# A nanobody against UPF0342 protein LSEI_1724

Target, UPF0342 protein LSEI_1724 from Lacticaseibacillus paracasei: MANVYDTANQMAADIKTTQEFQDLKKAFDLLKLDTVAYGLFQQFQQKQYEMQQKSMQGQDFTDDEVKSLQELGDKMRGIQPIQNLMAKEQGLSQMMDELNKIISQPIIDVYQGK

Starting nanobody (VHH): QVQLQESGGGLVQPGGSLRLSCAASGFTKGLIGASWVRQAPGEGREWVSTIDWITGLTYYADSVEGRFTIARDNVKNTLYLLMDSLKSDDTAVYYCARSPSKLSYLGVVYWGQGTQVTVSS

Structure prediction before any mutation:
């Protein structure tokens, strides 16, 4: 009998060997060397996370929240290590979406009569 | 719910340009992630570009940076991809995607049906 949790742990280990993961890790390590840029990135991430949680709860953003995020975005504009990291995050996100699709397909197939 | 409709694909010669559009209808408030993803025949989906709907910050895959421009129009609720200097390996079905998160694996992603772009000499 297969243990899906052992398989998931192996998949997590294999993710670390992918180009997408290695690119992200390299970009993050380079960003951390610039402590000012890294601090700004962390502020942006925290604010965006907070606003995302409100959105998932059906709440509207206030004008102040939108303006604050836009100001952080303006400060980050053109900071190459931040922009590079955020681009690598998108590449990894696409890989994770494909993995989720694969994992979900057997369940979807049940509802589609397969 | 949310419906996304791509348009603007077609056949173009290498070096040519196309503008893709993705019109959204339904409840899109809070969908801060807006992306283009493409799929060539026999391959997996490849991320192309993302715009943060609130800040206007843009991100591009290395393969398209400098050639493609992502933009949004909040009034028309429409996402755009301006593609310049097209190459044969840009041939793919292009999909738009909208999500409550810029990291799409953390939430529900809404997908369009895709529009075909073919770059052929």
């Amino acid at each position: 009998m297969a243990n899906v949790y052992d398989t998931a742990n192996q998949m997590a280990a294999d993710i670390k060997t992918t180009q997408e993961f290695q690119d992200l890790k390299k970009a993050f390590d380079l960003l951390k060397l610039d402590t000012v840029a890294y601090g700004l990135f962390q502020q942006f991430q925290q604010k965006q996370y907070e606003m995302q949680q409100k959105s998932m709860q059906g709440q509207d953003f206030t004008d102040d929240e939108v303006k604050s995020l836009q100001e952080l975005g303006d400060k980050m504009r053109g900071i190459q290590p931040i922009q590079n990291l955020m681009a690598k995050e998108q590449g990894l996100s696409q890989m994770m979406d494909e993995l989720n699709k694969i994992i979900s397909q057997p369940i979807i197939d049940v509802y589609q009569g397969k | 719910q949310v419906q996304l409709q791509e348009s603007g694909g077609g056949l173009v010669q290498p070096g040519g340009s196309l503008r893709l559009s993705c019109a959204a209808s339904g409840f899109t408030k809070g969908l801060i992630g807006a992306s283009w993803v493409r799929q060539a025949p026999g391959e997996g989906r490849e991320w192309v570009s993302t715009i943060d709907w609130i800040t206007g910050l843009t991100y591009y895959a290395d393969s398209v940076e400098g050639r493609f421009t992502i933009a949004r129009d909040n009034v028309k609720n429409t996402l755009y991809l301006l593609m310049d200097s097209l190459k044969s390996d840009d041939t793919a079905v292009y999909y738009c995607a909208r999500s409550p998160s810029k990291l799409s694996y953390l939430g529900v992603v809404y997908w369009g049906q895709g529009t075909q772009v073919t770059v052929s000499s």

The site was mostly helical. The binder's CDR1 lay by the target loop from G58 to F61, and CDR2 covered a largely nonpolar patch around target F44, L69 and G73. CDR3 and the framework followed the target helix bearing Q90, S93 and M96. Numbering is sequential along each chain and follows no antibody scheme.

No experimental measurements support these structures or binding outcomes; all are predictions. Each trial applied its swaps to the template, meaning the best design so far, and was compared with it.

## The CDR loops and the target helices

Trial 1, T58A in CDR2, was predicted to be neutral. Threonine and alanine both only grazed target Q83, so removing the hydroxyl probably put little at stake. The starting design remained the template.

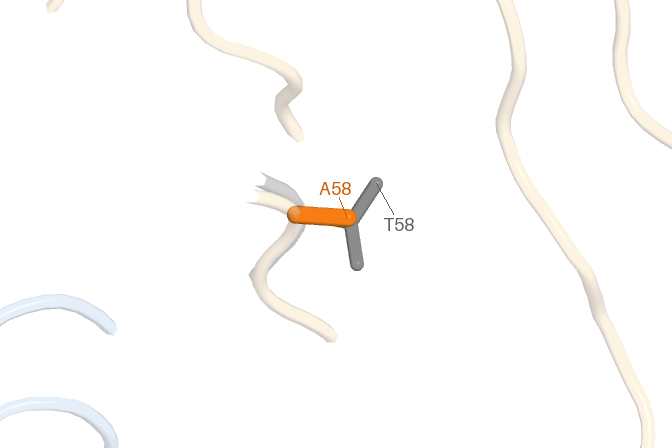
T58A, with the old side chain gray and the new one orange; target residues, blue in the close-ups, are too distant to appear here. The close-ups each come from a single predicted structure, whose polar contacts are dashed; the discussion ignores those that don't recur across predictions.

Trial 2, K29R + Y105M, came out level in the prediction. In CDR1, arginine preserved the positive charge and the salt bridge to target D60. In CDR3, methionine lay against target S93 and M96 as tyrosine had, while its backbone hydrogen bond moved from D97 to S93. Neither swap was kept.

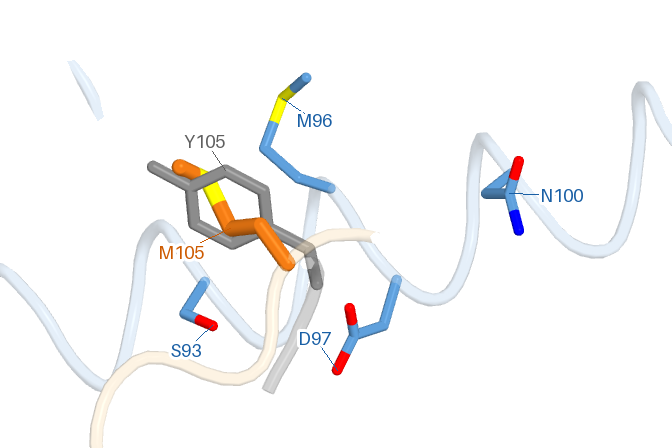
Y105M beside target S93, M96, D97 and N100.

Trial 3, T55L + K102Y, gave a large predicted loss. In the template, T55 of CDR2 rested on target F44 and L69, while K102 of CDR3 hydrogen-bonded to target Q45 and paired with the negative charge of E89. The variant could not be placed reliably, leaving no new contacts to examine and no way to divide the blame.

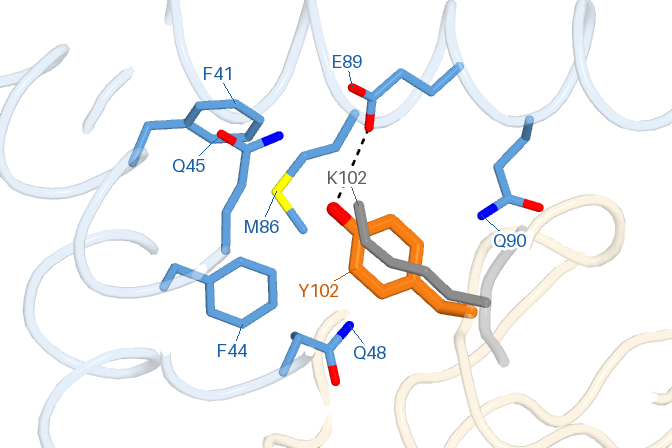
K102Y among target F44, Q45, Q48, M86, E89 and Q90.

Trial 4, T50A + S104Y, was predicted to improve binding. In CDR2, alanine gave up threonine's hydrogen bond to target Q90 but stayed in contact with it. In CDR3, tyrosine traded serine's side-chain hydrogen bonds to target S93 and D97 for packing against D97, keeping the backbone bond to S93. Binder I54 and T55 also gained packing against target Q70 and G73, respectively, so CDR2 may have seated better. Neither swap could be credited alone, and both entered the template.

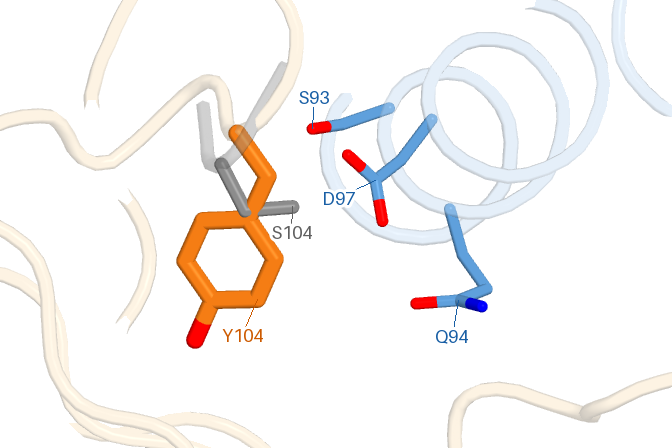
S104Y beside target S93, Q94 and D97.

## CDR2 and the neighboring loops

Trial 5, I54Y + Y59H, both in CDR2, came out behind in the prediction. Y54 kept isoleucine's contacts with target F61 and L69 but leaned on V66 in place of Q70. H59 stayed against target M86 and A87 and added a hydrogen bond to Q83. Meanwhile CDR1 lost its salt bridge to target D60 and its packing against F61, so the local additions may have come at a neighboring loop's expense.

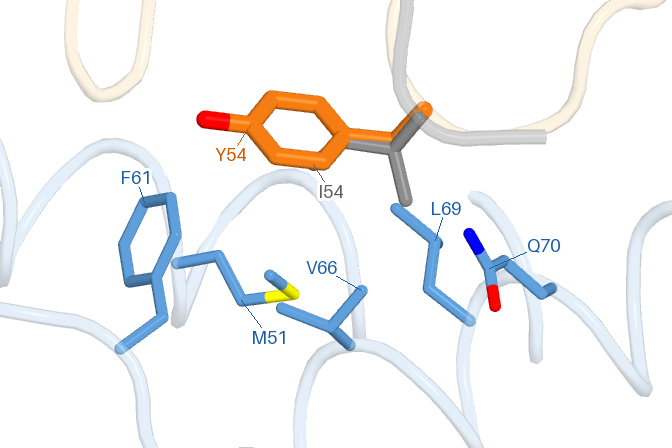
I54Y with target M51, F61, V66, L69 and Q70.

Trial 6, D52L + P100H, left predicted binding essentially unchanged. In CDR2, leucine exchanged aspartate's hydrogen bond to target Q48 for nonpolar contact with F44. In CDR3, histidine hydrogen-bonded to target S55, where proline had only packed, and still touched M56. These exchanges seemed to balance, and the template stood.

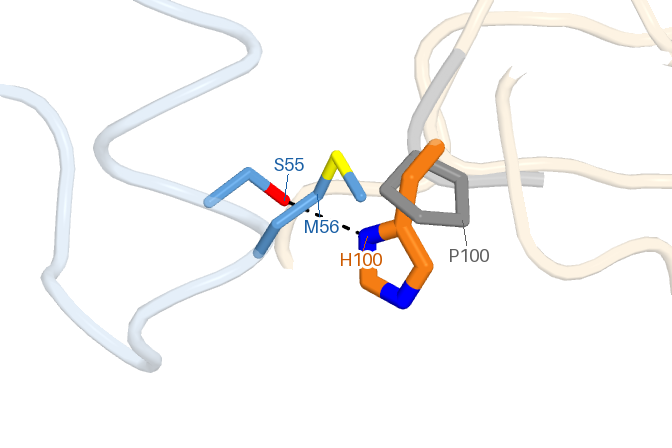
P100H next to target S55 and M56.

Trial 7, I32P + L57Q, was predicted to impair binding severely. I32 of CDR1 had touched target F61, and L57 of CDR2 had lain across target G73 and R77. No trustworthy arrangement of the complex emerged. Proline could have distorted its loop and glutamine could have been too polar for its site, but this trial could not separate the two.

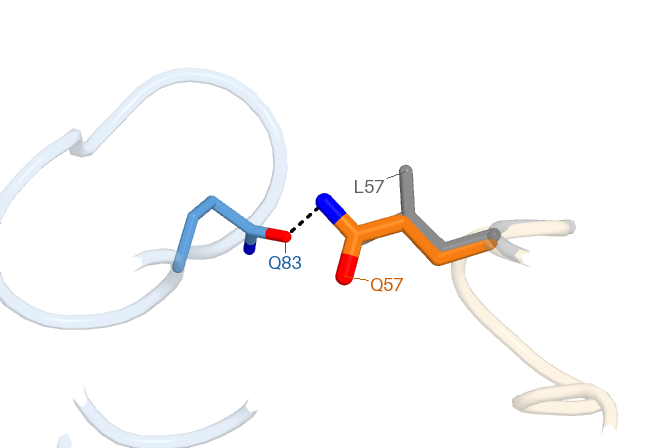
L57Q near target Q83, with the old binder superimposed on the new pose.

Trial 8, Y104R + Y105W in CDR3, was predicted to be neutral. Arginine left target D97 and hydrogen-bonded to Q90 and Q94, while tryptophan extended tyrosine's packing on target S93 and M96 to L92. CDR1 lost contacts with target S55 and F61, perhaps offsetting the additions. The pair was not adopted.

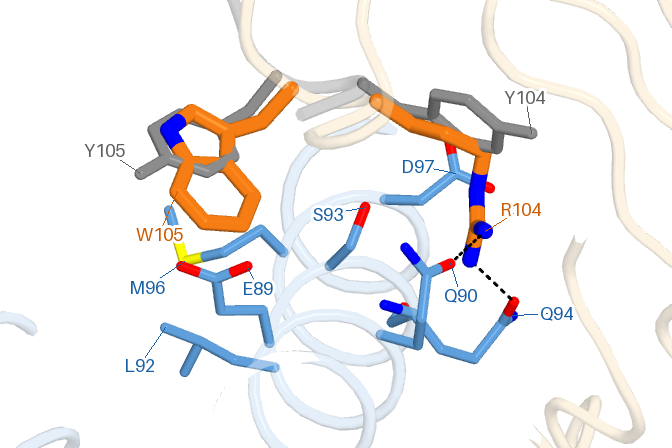
Y104R + Y105W along target Q90, L92, S93, Q94, M96 and D97.

Trial 9, L57Q alone, produced a large predicted loss. The CDR2 side chain abandoned target G73 and R77 and hydrogen-bonded to Q83 instead. Leucine plausibly suited the shallow surface formed by a helical glycine and the aliphatic stem of arginine, where a polar amide would be costly to bury. This swap was enough to account for trial 7, though I32P was not thereby shown to be harmless.

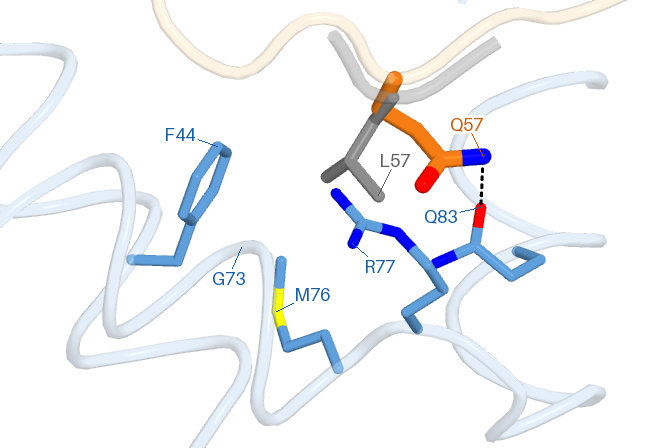
L57Q with target F44, G73, M76, R77 and Q83.

## CDR1 and the CDR3 contact with target M96

Trial 10, I32W + Y105I, was predicted to be deleterious. In CDR1, tryptophan met target Q48, Q52 and L69, whereas isoleucine had met F61. In CDR3, the new isoleucine touched target D97 in place of S93 and M96. Each position thus lost a hydrophobic partner, and either could have been responsible.

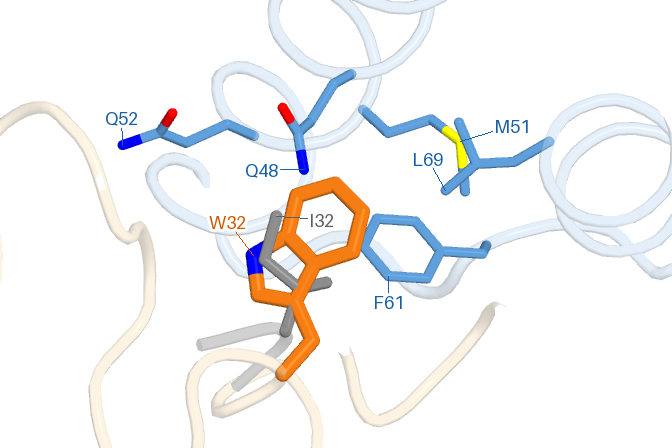
I32W among target Q48, M51, Q52, F61 and L69.

Trial 11, Y105F in CDR3, came out behind in the prediction. The ring still lay against target S93 and M96, and no hydrogen bond to the target had been evident for the missing hydroxyl, so the local contacts did not explain the result. Farther away, CDR1 lost contacts with target S55 and F61, and framework V37 lost target Q94.

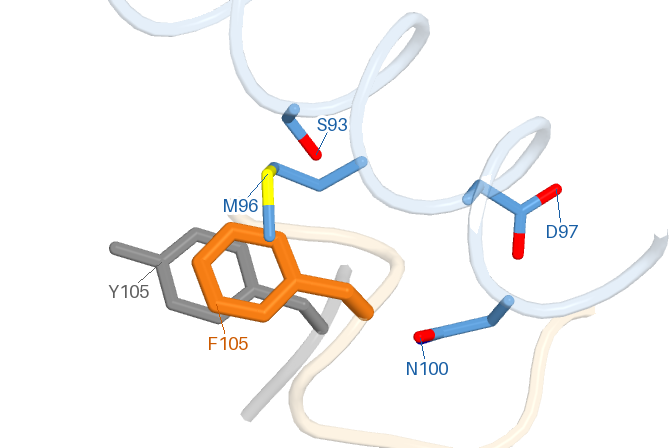
Y105F beside target S93, M96, D97 and N100.

Trial 12, Y105I alone, was a probable loss in the prediction. This time isoleucine retained tyrosine's partners, target S93 and M96. A short, branched side chain may have covered that helix surface less well than a ring, although the explanation was as tentative as the outcome.

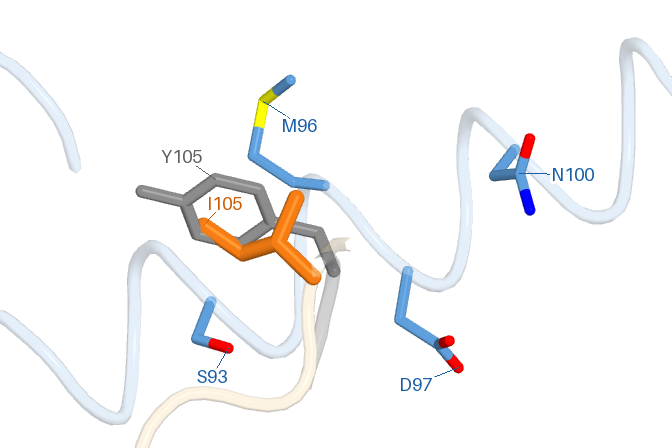
Y105I with target S93, M96, D97 and N100.

Trial 13, G33W in CDR1, brought a predicted gain. Glycine had made no lasting contact with the target, whereas tryptophan both rested against target Q90 and hydrogen-bonded to it. An indole offers a broad face and an NH donor, and here it probably filled unused space. Binder K102 also gained contacts with target Q45, M86 and S93, although framework W47 lost some packing. W33 joined the template.

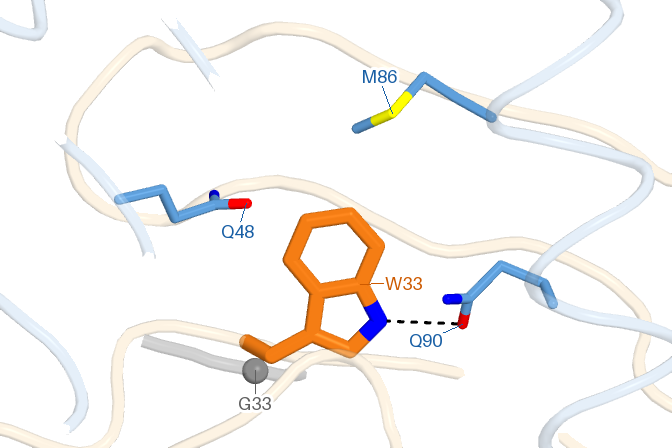
G33W near target Q48, M86 and Q90.

## The hydrophobic contacts of CDR2 and CDR3

Trial 14, I54M in CDR2, was predicted to impair binding. Like tyrosine before it, methionine kept target F61 and L69 but shifted its packing from Q70 to V66. Again binder G30 lost target S55, and binder I32 lost F61. The repetition suggested that compact isoleucine let CDR1 and CDR2 sit on the target together better than longer side chains did.

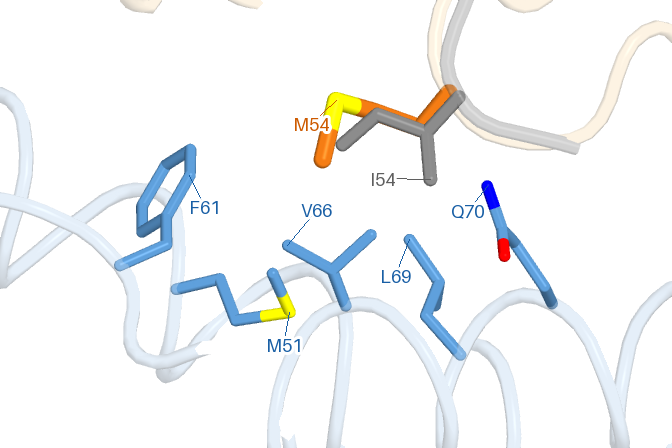
I54M with target M51, F61, V66, L69 and Q70.

Trial 15, Y105M in CDR3, gave a predicted loss. Methionine held on to target M96 but lacked tyrosine's contact with S93. In the neutral trial 2 it had retained that contact, alongside K29R and on the starting design, so its cost apparently depended on the surrounding sequence.

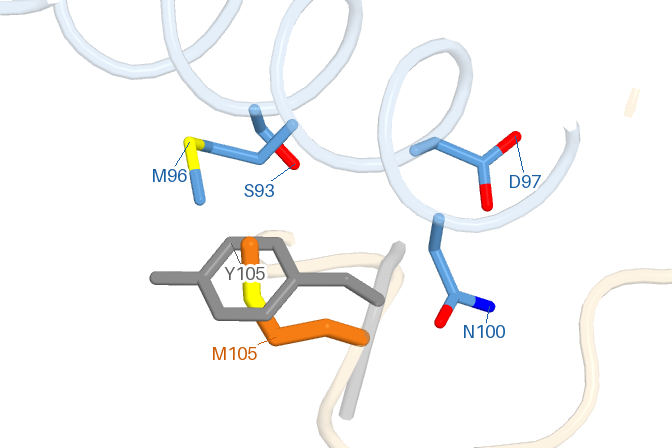
Y105M near target S93, M96, D97 and N100.

Trial 16, L57E + Y59H in CDR2, came out far behind in the prediction. L57 had covered target G73 and R77, and Y59 had touched target Q83 and M86; the variant found no dependable binding position. Given trial 9, losing leucine was the likelier cause, even with target R77 nearby as a possible partner for glutamate. A contribution from Y59H could not be excluded.

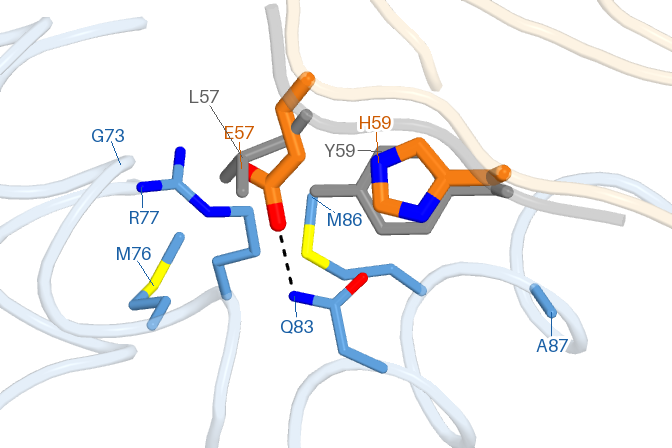
L57E + Y59H with target G73, M76, R77, Q83, M86 and A87.

## The surface around target S55, and CDR3

Trial 17, G30R + Y104S, was predicted to be beneficial. In CDR1, arginine kept glycine's backbone hydrogen bond to target S55, lay along S55, G58 and Q59, and formed a salt bridge with D60. In CDR3, the restored serine gave up packing against target D97 for further hydrogen bonding to S93. A long cationic side chain on an acidic loop offered a plausible explanation, but neither swap was tested alone. Both were carried forward.

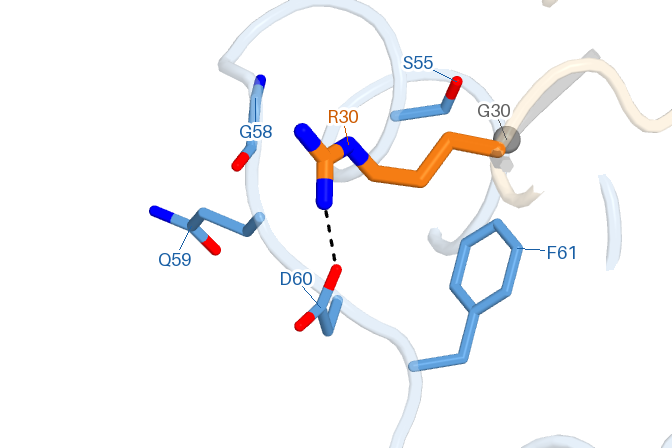
G30R beside target S55, G58, Q59, D60 and F61.

Trial 18, P100V + K102Y in CDR3, came out even in the prediction and was not retained. Valine touched target S55 where proline had touched M56. Tyrosine lost lysine's salt bridge to target E89 and its hydrogen bond to Q48, but kept the bonds to Q45 and Q90 and packed against M86. Tolerance of K102Y here pointed toward T55L as the problem in trial 3, although both the template and the accompanying swap differed.

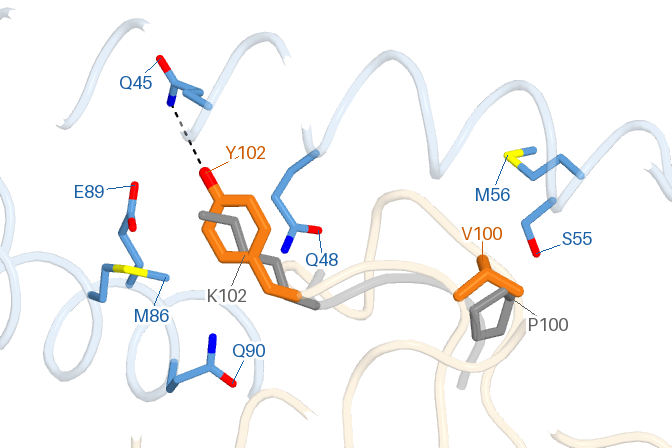
P100V + K102Y with target Q45, Q48, S55, M56, M86, E89 and Q90.

## The whole interface

The best design came from trial 17 and stood far ahead of the start in the prediction. It carried G30R + G33W + T50A, with position 104 back at its original serine.

Final nanobody: QVQLQESGGGLVQPGGSLRLSCAASGFTKRLIWASWVRQAPGEGREWVSAIDWITGLTYYADSVEGRFTIARDNVKNTLYLLMDSLKSDDTAVYYCARSPSKLSYLGVVYWGQGTQVTVSS

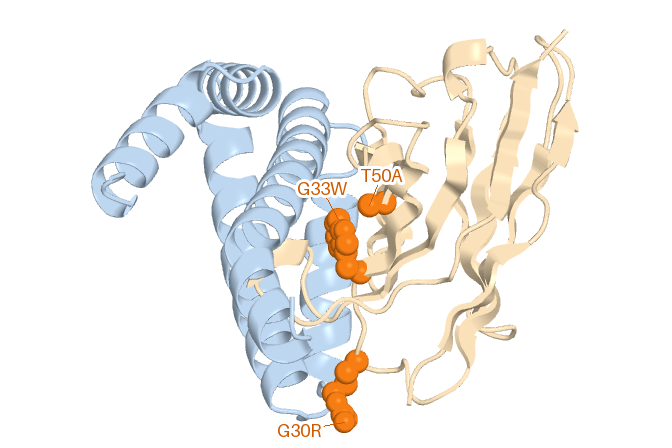
The final complex, with the target pale blue, the binder pale orange, and the side chains changed by G30R + G33W + T50A as orange spheres.

The predictions favored a binder with compact side chains in CDR2: L57 over target G73 and R77, I54 against target F61 and L69, and, on less direct evidence, T55 by target F44. They also favored building out CDR1 where it had glycines. W33, offering a ring and a hydrogen bond to target Q90, was the only gain traced to a single swap. R30, reaching target D60, and the small A50 of CDR2 each arrived as part of a favorable pair.

In CDR3, the predictions favored tyrosine at 105 against target S93 and M96, while positions 100, 102 and 104 accepted varied side chains in paired swaps. The changes they disfavored were polar or acidic residues at 57, longer side chains at 54, and phenylalanine, methionine or probably isoleucine as lone swaps at 105. Replacements of binder I32 and Y59 appeared only in pairs with predicted losses, so keeping isoleucine against target F61 and tyrosine against target M86 remained the cautious choice.